# Designing a minibinder against a glyoxalase-family protein

The target is a glyoxalase/fosfomycin resistance/dioxygenase domain-containing protein from Weeksellaceae.

Target sequence: MITDIIAKLPMRQKELTSDFYKKLGFTVFGNEFDHYLMLQKDDLQLHFFEFKNLVPDENYGQIYIRTTSIENLYNSFIENKVPIHSNGNLAEKPWGQKEFSILDPDNNLITFGETLN

Starting binder: NPYEELRKGNRPGSISQVGGTPHFVSRDKDGNVVYIEITEEQAAEYEKLDPAEAAKIAAELLAELEQ

Predicted structure:
Amino acid sequence: MITDIIAKLPMRQKELTSDFYKKLGFTVFGNEFDHYLMLQKDDLQLHFFEFKNLVPDENYGQIYIRTTSIENLYNSFIENKVPIHSNGNLAEKPWGQKEFSILDPDNNLITFGETLN
Amino acid sequence: NPYEELRKGNRPGSISQVGGTPHFVSRDKDGNVVYIEITEEQAAEYEKLDPAEAAKIAAELLAELEQ
Repeated sequence: MITDIIAKLPMRQKELTSDFYKKLGFTVFGNEFDHYLMLQKDDLQLHFFEFKNLVPDENYGQIYIRTTSIENLYNSFIENKVPIHSNGNLAEKPWGQKEFSILDPDNNLITFGETLN
Repeated sequence: NPYEELRKGNRPGSISQVGGTPHFVSRDKDGNVVYIEITEEQAAEYEKLDPAEAAKIAAELLAELEQ
């Protein structure tokens, strides 16, 4: 029986990544490591490995996060000053999801979605 | 790929909303993204520029702020 799946995304600077994801409501957990970061929010974990020479424009790191109250989440990101590119604004998509997207400091793409009813 | 254009959102000369106000995207000497607050009028003007010209203006605005 598999119990979890956890994304591992690249980061260039641990402090920048930690500061960004704290604005999303993640917290650092576990032991502190210089080259690895472990974050949690609710029952979710998200991990980062150090890649100092990463070129952000070449980074294809991405995850999809489902939510049950996407409007509230979007508004909380606005209130917490999370940058949202105009192409990533909250919108209904032709594939039956309401979505918005953000980019972290290393160009990892984080998309949040809720099924339309 | 419907997500390909989203990945370009942190390129210099792009526009993002931060706290409900428009910001111009630039990068510092270390390649870190910097968000520069602009007016709605500036945002409307800058959206009409080609990407290279928008990136130049973003770099110039950042240089002015760092003085």

Every structure and binding effect described here is computed, and none is measured in a laboratory.

## The first helix, the first strand and the adjoining loop

The starting design is our baseline. Binder Leu6, in the first helix, rests against target Asn87 and Leu109, while binder Ile15, in the first strand, grazes target His85 and Ser86. Is predicted binding gained or reduced with Leu6 to Phe plus Ile15 to Leu?

Reduced. Phe6 also reaches target His85 and Gly88, but binder Tyr3 and Arg7 lose hydrogen bonds. The ring may displace the helix, though either mutation could be responsible.

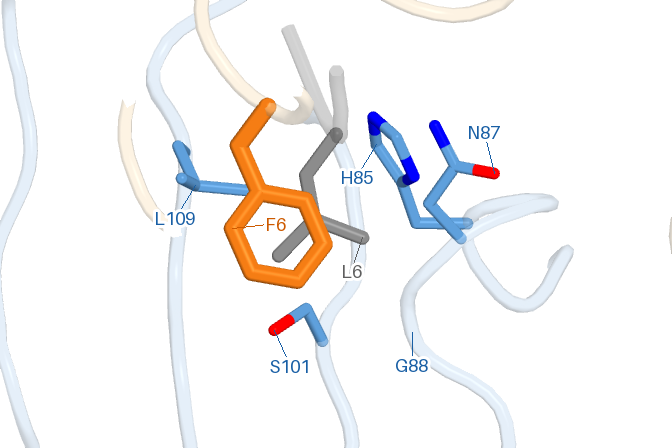
Leu6 to Phe, with the old side chain gray, the new one orange, and target His85, Asn87, Gly88, Ser101 and Leu109 blue. Dashes in these pictures mark polar contacts in a single prediction; the text goes by what most predictions agree on, which may be fewer bonds.

Binder Gly19, in a loop, brushes target Ile78 and Lys81. Does Gly19 to Arg help, hurt or make no difference?

It hurts badly in the prediction, leaving no reliable binding arrangement. A long, positive side chain may fit poorly beside target Lys81.

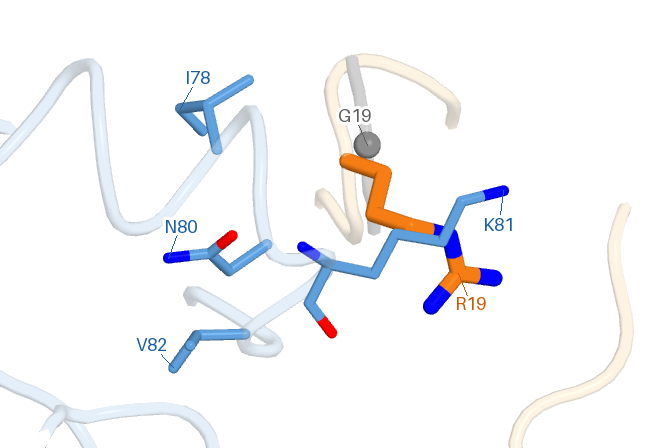
Gly19 to Arg, overlaid on the baseline pose near target Ile78 and Lys81.

Binder Val18 lies against target Lys81 and Pro83, and binder Ile15 skims target His85 and Ser86. What does Ile15 to Arg with Val18 to Asp do to the strength of the complex?

It greatly weakens the modelled complex, whose geometry becomes uncertain. Losing valine's nonpolar contact is a plausible cause, but this step cannot separate the new charges.

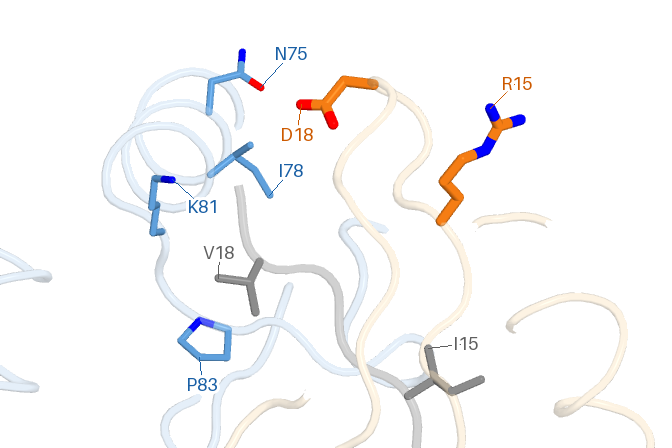
Val18 to Asp and Ile15 to Arg, overlaid on the baseline pose with target Ile78, Lys81 and Pro83.

Return to binder Gly19, beside target Ile78 and Lys81. Does the Gly19 to Pro variant retain less affinity than the baseline?

Yes, far less is predicted, again without a dependable placement. Since arginine and proline both fare badly, the loop probably needs glycine's small size or backbone freedom.

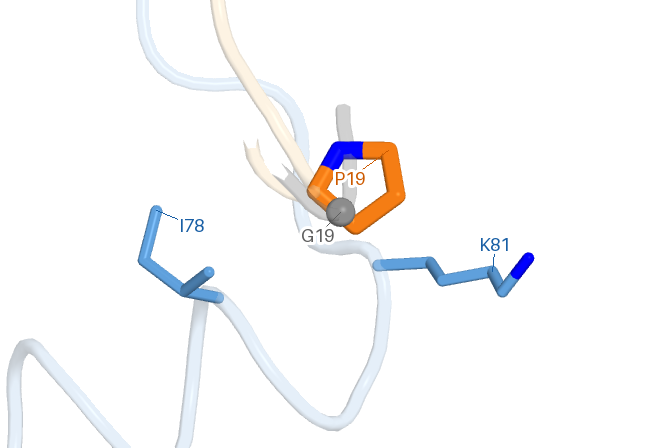
Gly19 to Pro, overlaid on the baseline pose beside target Ile78 and Lys81.

Binder Ser16, in the first strand, only just reaches target Ile84 and His85. Is Ser16 to Ile likely to hurt the interaction?

Yes, it is predicted to. Ile16 presses against target Pro83, Ile84 and His85, but binder Asn10 loses its hydrogen bond to target Asp104, and binder Arg11 its salt bridge to target Asp57. The bulk may shift the binder.

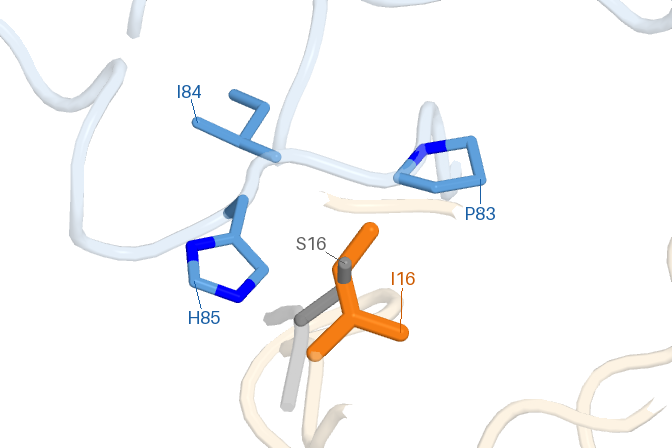
Ser16 to Ile beside target Pro83, Ile84 and His85.

At that same lightly touching serine, how does Ser16 to Val change binding?

It leaves computed binding about as is. Valine meets the same target residues as isoleucine, but binder Arg11 keeps its salt bridge, and binder Gly9 and Asn10 gain hydrogen bonds to target His85. Less bulk seems easier to accommodate.

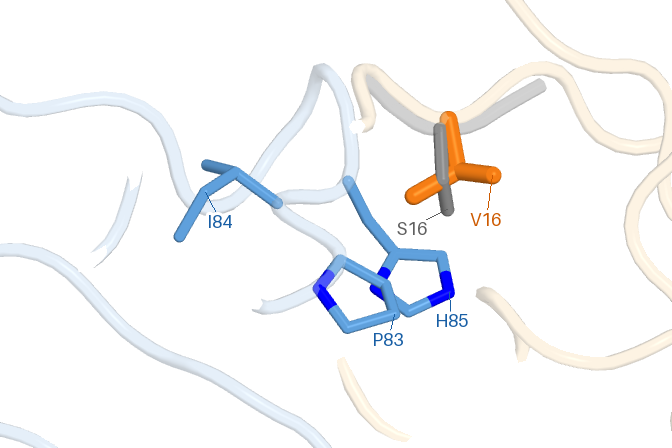
Ser16 to Val beside target Pro83, Ile84 and His85.

Binder Glu4, in the first helix, makes glancing contact with target Tyr60. Is binding gained or reduced with Glu4 to Leu?

Neither; the prediction is about unchanged. Leucine hardly reaches that tyrosine either, so it probably buries little nonpolar surface.

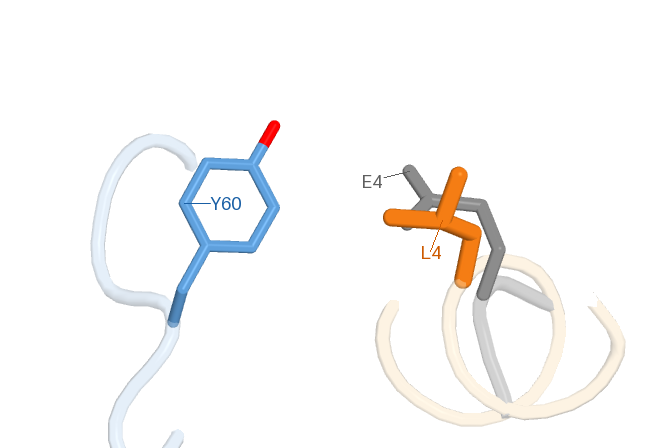
Glu4 to Leu near target Tyr60.

Binder Arg7 lies against target Tyr60 and hydrogen-bonds to the backbone of target Asp57 and Asn59. Binder Arg27, in the second strand, forms a salt bridge with that same aspartate. How would you rate Arg7 to Met with Arg27 to Asn?

The pair hurts predicted binding severely, and no trustworthy pose emerges. Positive charge near target Asp57 probably matters, although neither arginine is tested alone here.

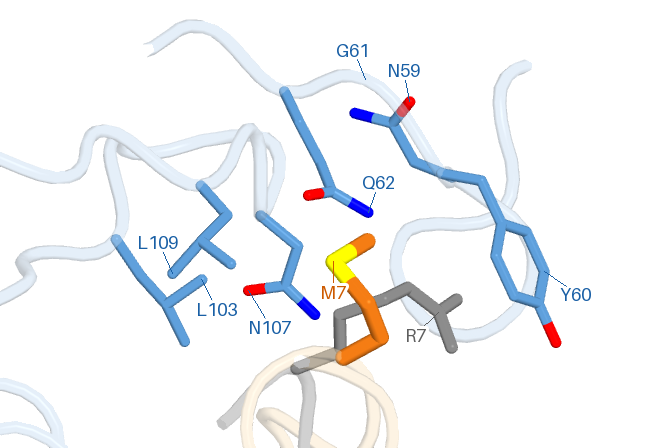
Arg7 to Met among target Asn59, Tyr60, Asn107 and Leu109.

## The third strand and the surface around target His85

The baseline is still the starting design, where Val33, in the third strand, has no lasting target contact. What does Val33 to Pro do to the strength of the complex?

It strengthens the modelled complex and joins the baseline. Pro33 brushes target Pro105, and binder Asn32 gains a hydrogen bond to target Arg12. Proline's rigid backbone may hold its neighbour in position.

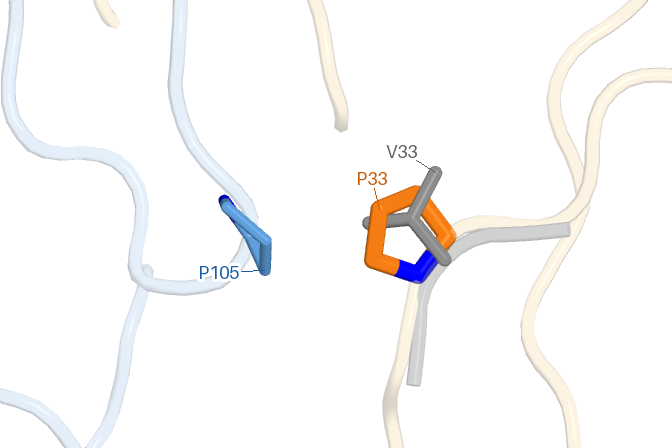
Val33 to Pro beside target Pro105.

Further along that strand, binder Tyr35 rests on target Pro83. Does the Tyr35 to His variant retain less affinity than the baseline?

Yes, much less is expected, and the binder cannot be placed reliably. Aromatic rings pack well against proline, and the smaller, more polar histidine may be a poor substitute.

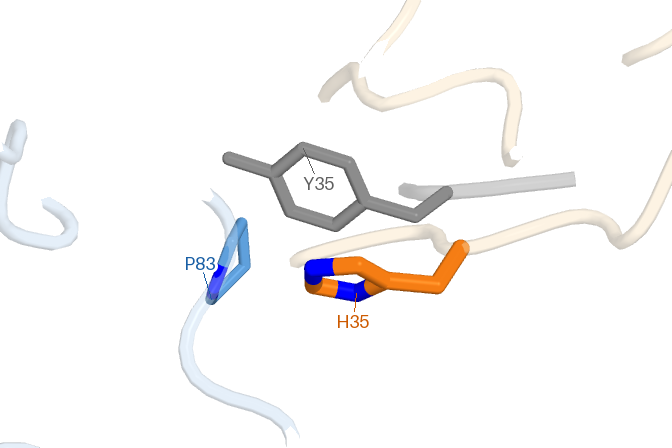
Tyr35 to His, overlaid on the baseline pose at target Pro83.

Binder Ser16 still grazes target Ile84 and His85. Would you expect Ser16 to Ala to hurt the interaction?

No, it is predicted to help, and it is carried forward. Ala16 and binder Asn10 settle against target His85, while the backbones of binder Glu5 and Asp30 bond to target Asn87 and Arg12, respectively. With valine neutral and isoleucine worse on the earlier baseline, this site appears to suit a very small nonpolar group.

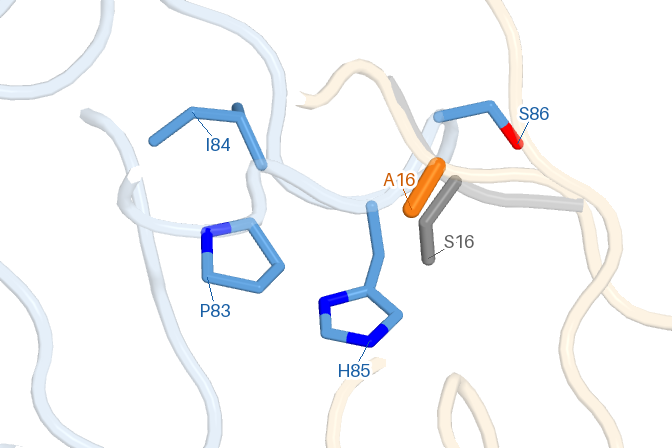
Ser16 to Ala beside target Pro83, Ile84, His85 and Ser86.

Binder Gly9, at the end of the first helix, lightly touches target His85, Asn87 and Leu103. How does Gly9 to Ala change binding?

It erodes predicted binding. Ala9 contacts target His85 and bonds to it through the backbone, but binder Glu5, Arg7 and Asn10 lose hydrogen bonds. Even a methyl group may crowd this spot.

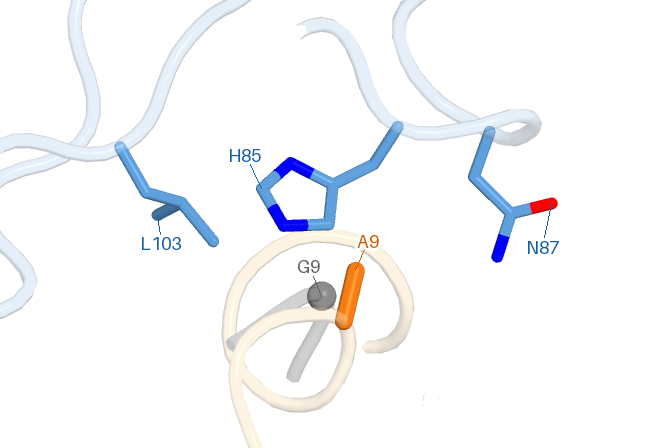
Gly9 to Ala among target His85, Asn87 and Leu103.

Binder Phe24, in the second strand, has no regular target contact, while binder Gly31 skims target Arg12 and Pro56. Is binding gained or reduced with Phe24 to Leu plus Gly31 to Asn?

Gained, in the prediction, and both enter the baseline. Leu24 stays off the interface, and the Asn31 backbone hydrogen-bonds to target Arg12. That bond may explain the gain, but Leu24 could also contribute through the binder's fold.

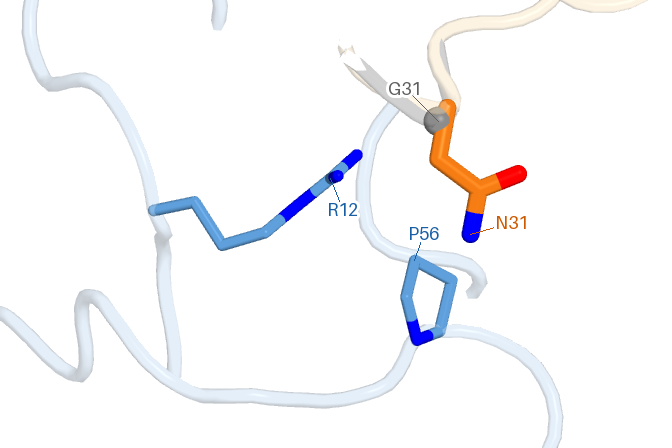
Gly31 to Asn near target Arg12 and Pro56.

## The helix face and the turn beside target Arg12

Binder Pro2 sits against target Trp95. What does Pro2 to Val do to the strength of the complex?

Nothing notable is predicted, so proline stays. Valine rests on the same tryptophan, presumably offering a similar nonpolar surface.

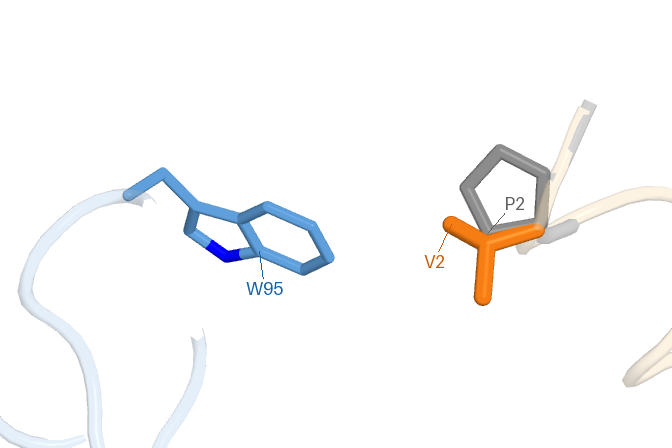
Pro2 to Val beside target Trp95.

Binder Arg7 still contacts target Tyr60 and the backbone of target Asp57 and Asn59. Does the Arg7 to Tyr variant retain less affinity than the baseline?

Yes, its computed affinity is lower. Tyr7 lies against target Tyr60 and Leu109, bonding to target Gln62 and the backbone of Tyr60 and Gly61. These contacts apparently cannot replace arginine's reach and charge.

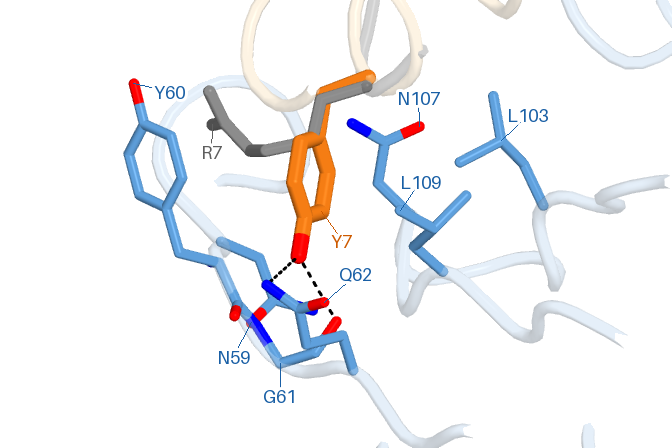
Arg7 to Tyr among target Asn59, Tyr60, Gly61, Gln62 and Leu109.

Binder Val25, in the second strand, grazes target His85, and the backbone of binder Asp30, in the turn, bonds to target Arg12. Is Val25 to Phe with Asp30 to Trp likely to hurt?

Yes, the predicted loss is large. Trp30 keeps the backbone bond and Phe25 presses on target His85, but binder Asn10 loses its packing against target His85 and Leu103. Crowding by phenylalanine is one possibility, though this step does not isolate it.

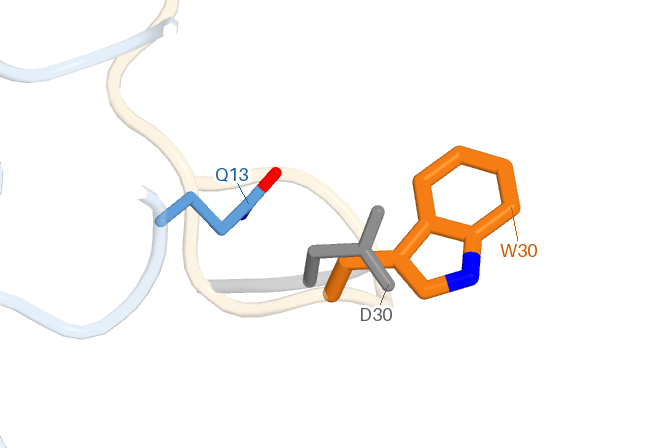
Asp30 to Trp near target Gln13.

Binder Asn32, like the backbone of binder Asp30, hydrogen-bonds to target Arg12. How does Asp30 to Tyr with Asn32 to Trp change binding?

It leaves modelled binding much the same, and neither mutation is kept. Tyr30 preserves the backbone bond, while Trp32 spreads over target Arg12, Gln13, Leu16, Pro105 and Asp106. The added packing may merely offset asparagine's lost hydrogen bond.

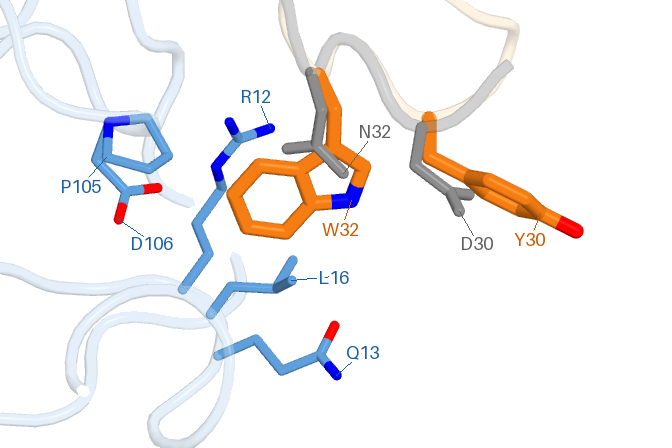
Asn32 to Trp and Asp30 to Tyr with target Arg12, Gln13, Leu16, Pro105 and Asp106.

Consider binder Pro2 again, against target Trp95. Is Pro2 to Glu helpful, harmful or neutral?

It is predicted to be about neutral, so the baseline stands. Glu2 keeps the tryptophan contact and adds a salt bridge to target Lys93, perhaps worth little because water competes for both charges.

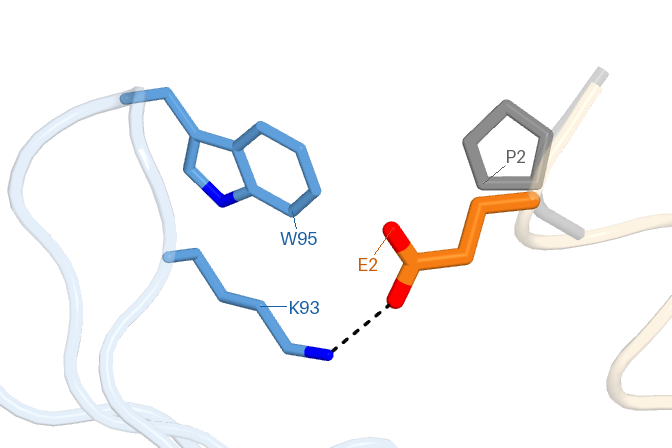
Pro2 to Glu beside target Lys93 and Trp95.

## The whole interface

The best design carries Ser16 to Ala, Phe24 to Leu, Gly31 to Asn and Val33 to Pro, and is predicted to bind far better than the start.

Final binder: NPYEELRKGNRPGSIAQVGGTPHLVSRDKDNNPVYIEITEEQAAEYEKLDPAEAAKIAAELLAELEQ

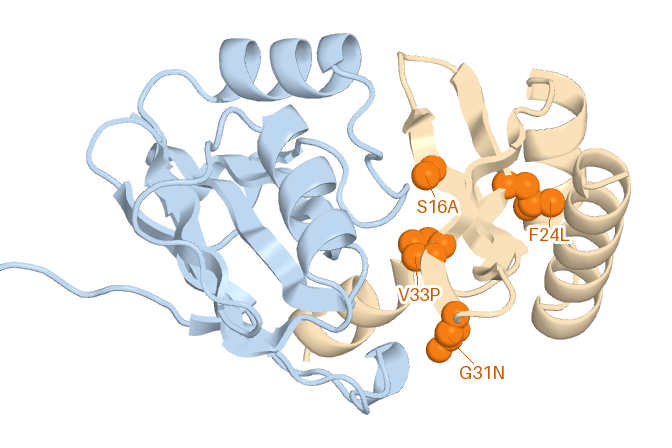
The final complex, with the target pale blue, the binder pale orange and the side chains that differ from the start as orange spheres.

The predictions favor a binder with Arg7 and Arg27 directed toward target Asp57, and with Tyr3 and Leu6 against target Leu109. Around target Pro83 and His85, they favor a nonpolar Val18, an aromatic Tyr35 and a small Ala16 on the binder, whose first strand pairs backbone to backbone with target Ile84 and Ser86. Near target Arg12, they favor hydrogen bonds from binder positions 30 to 32, followed by a rigid Pro33.

Binder positions 2 and 4 tolerate the substitutions tried. The predictions argue against replacing binder Gly9 or Gly19, putting charges at positions 15 and 18 together, removing the arginines facing target Asp57, or adding much bulk beside target His85, where new contacts often come at the expense of existing ones.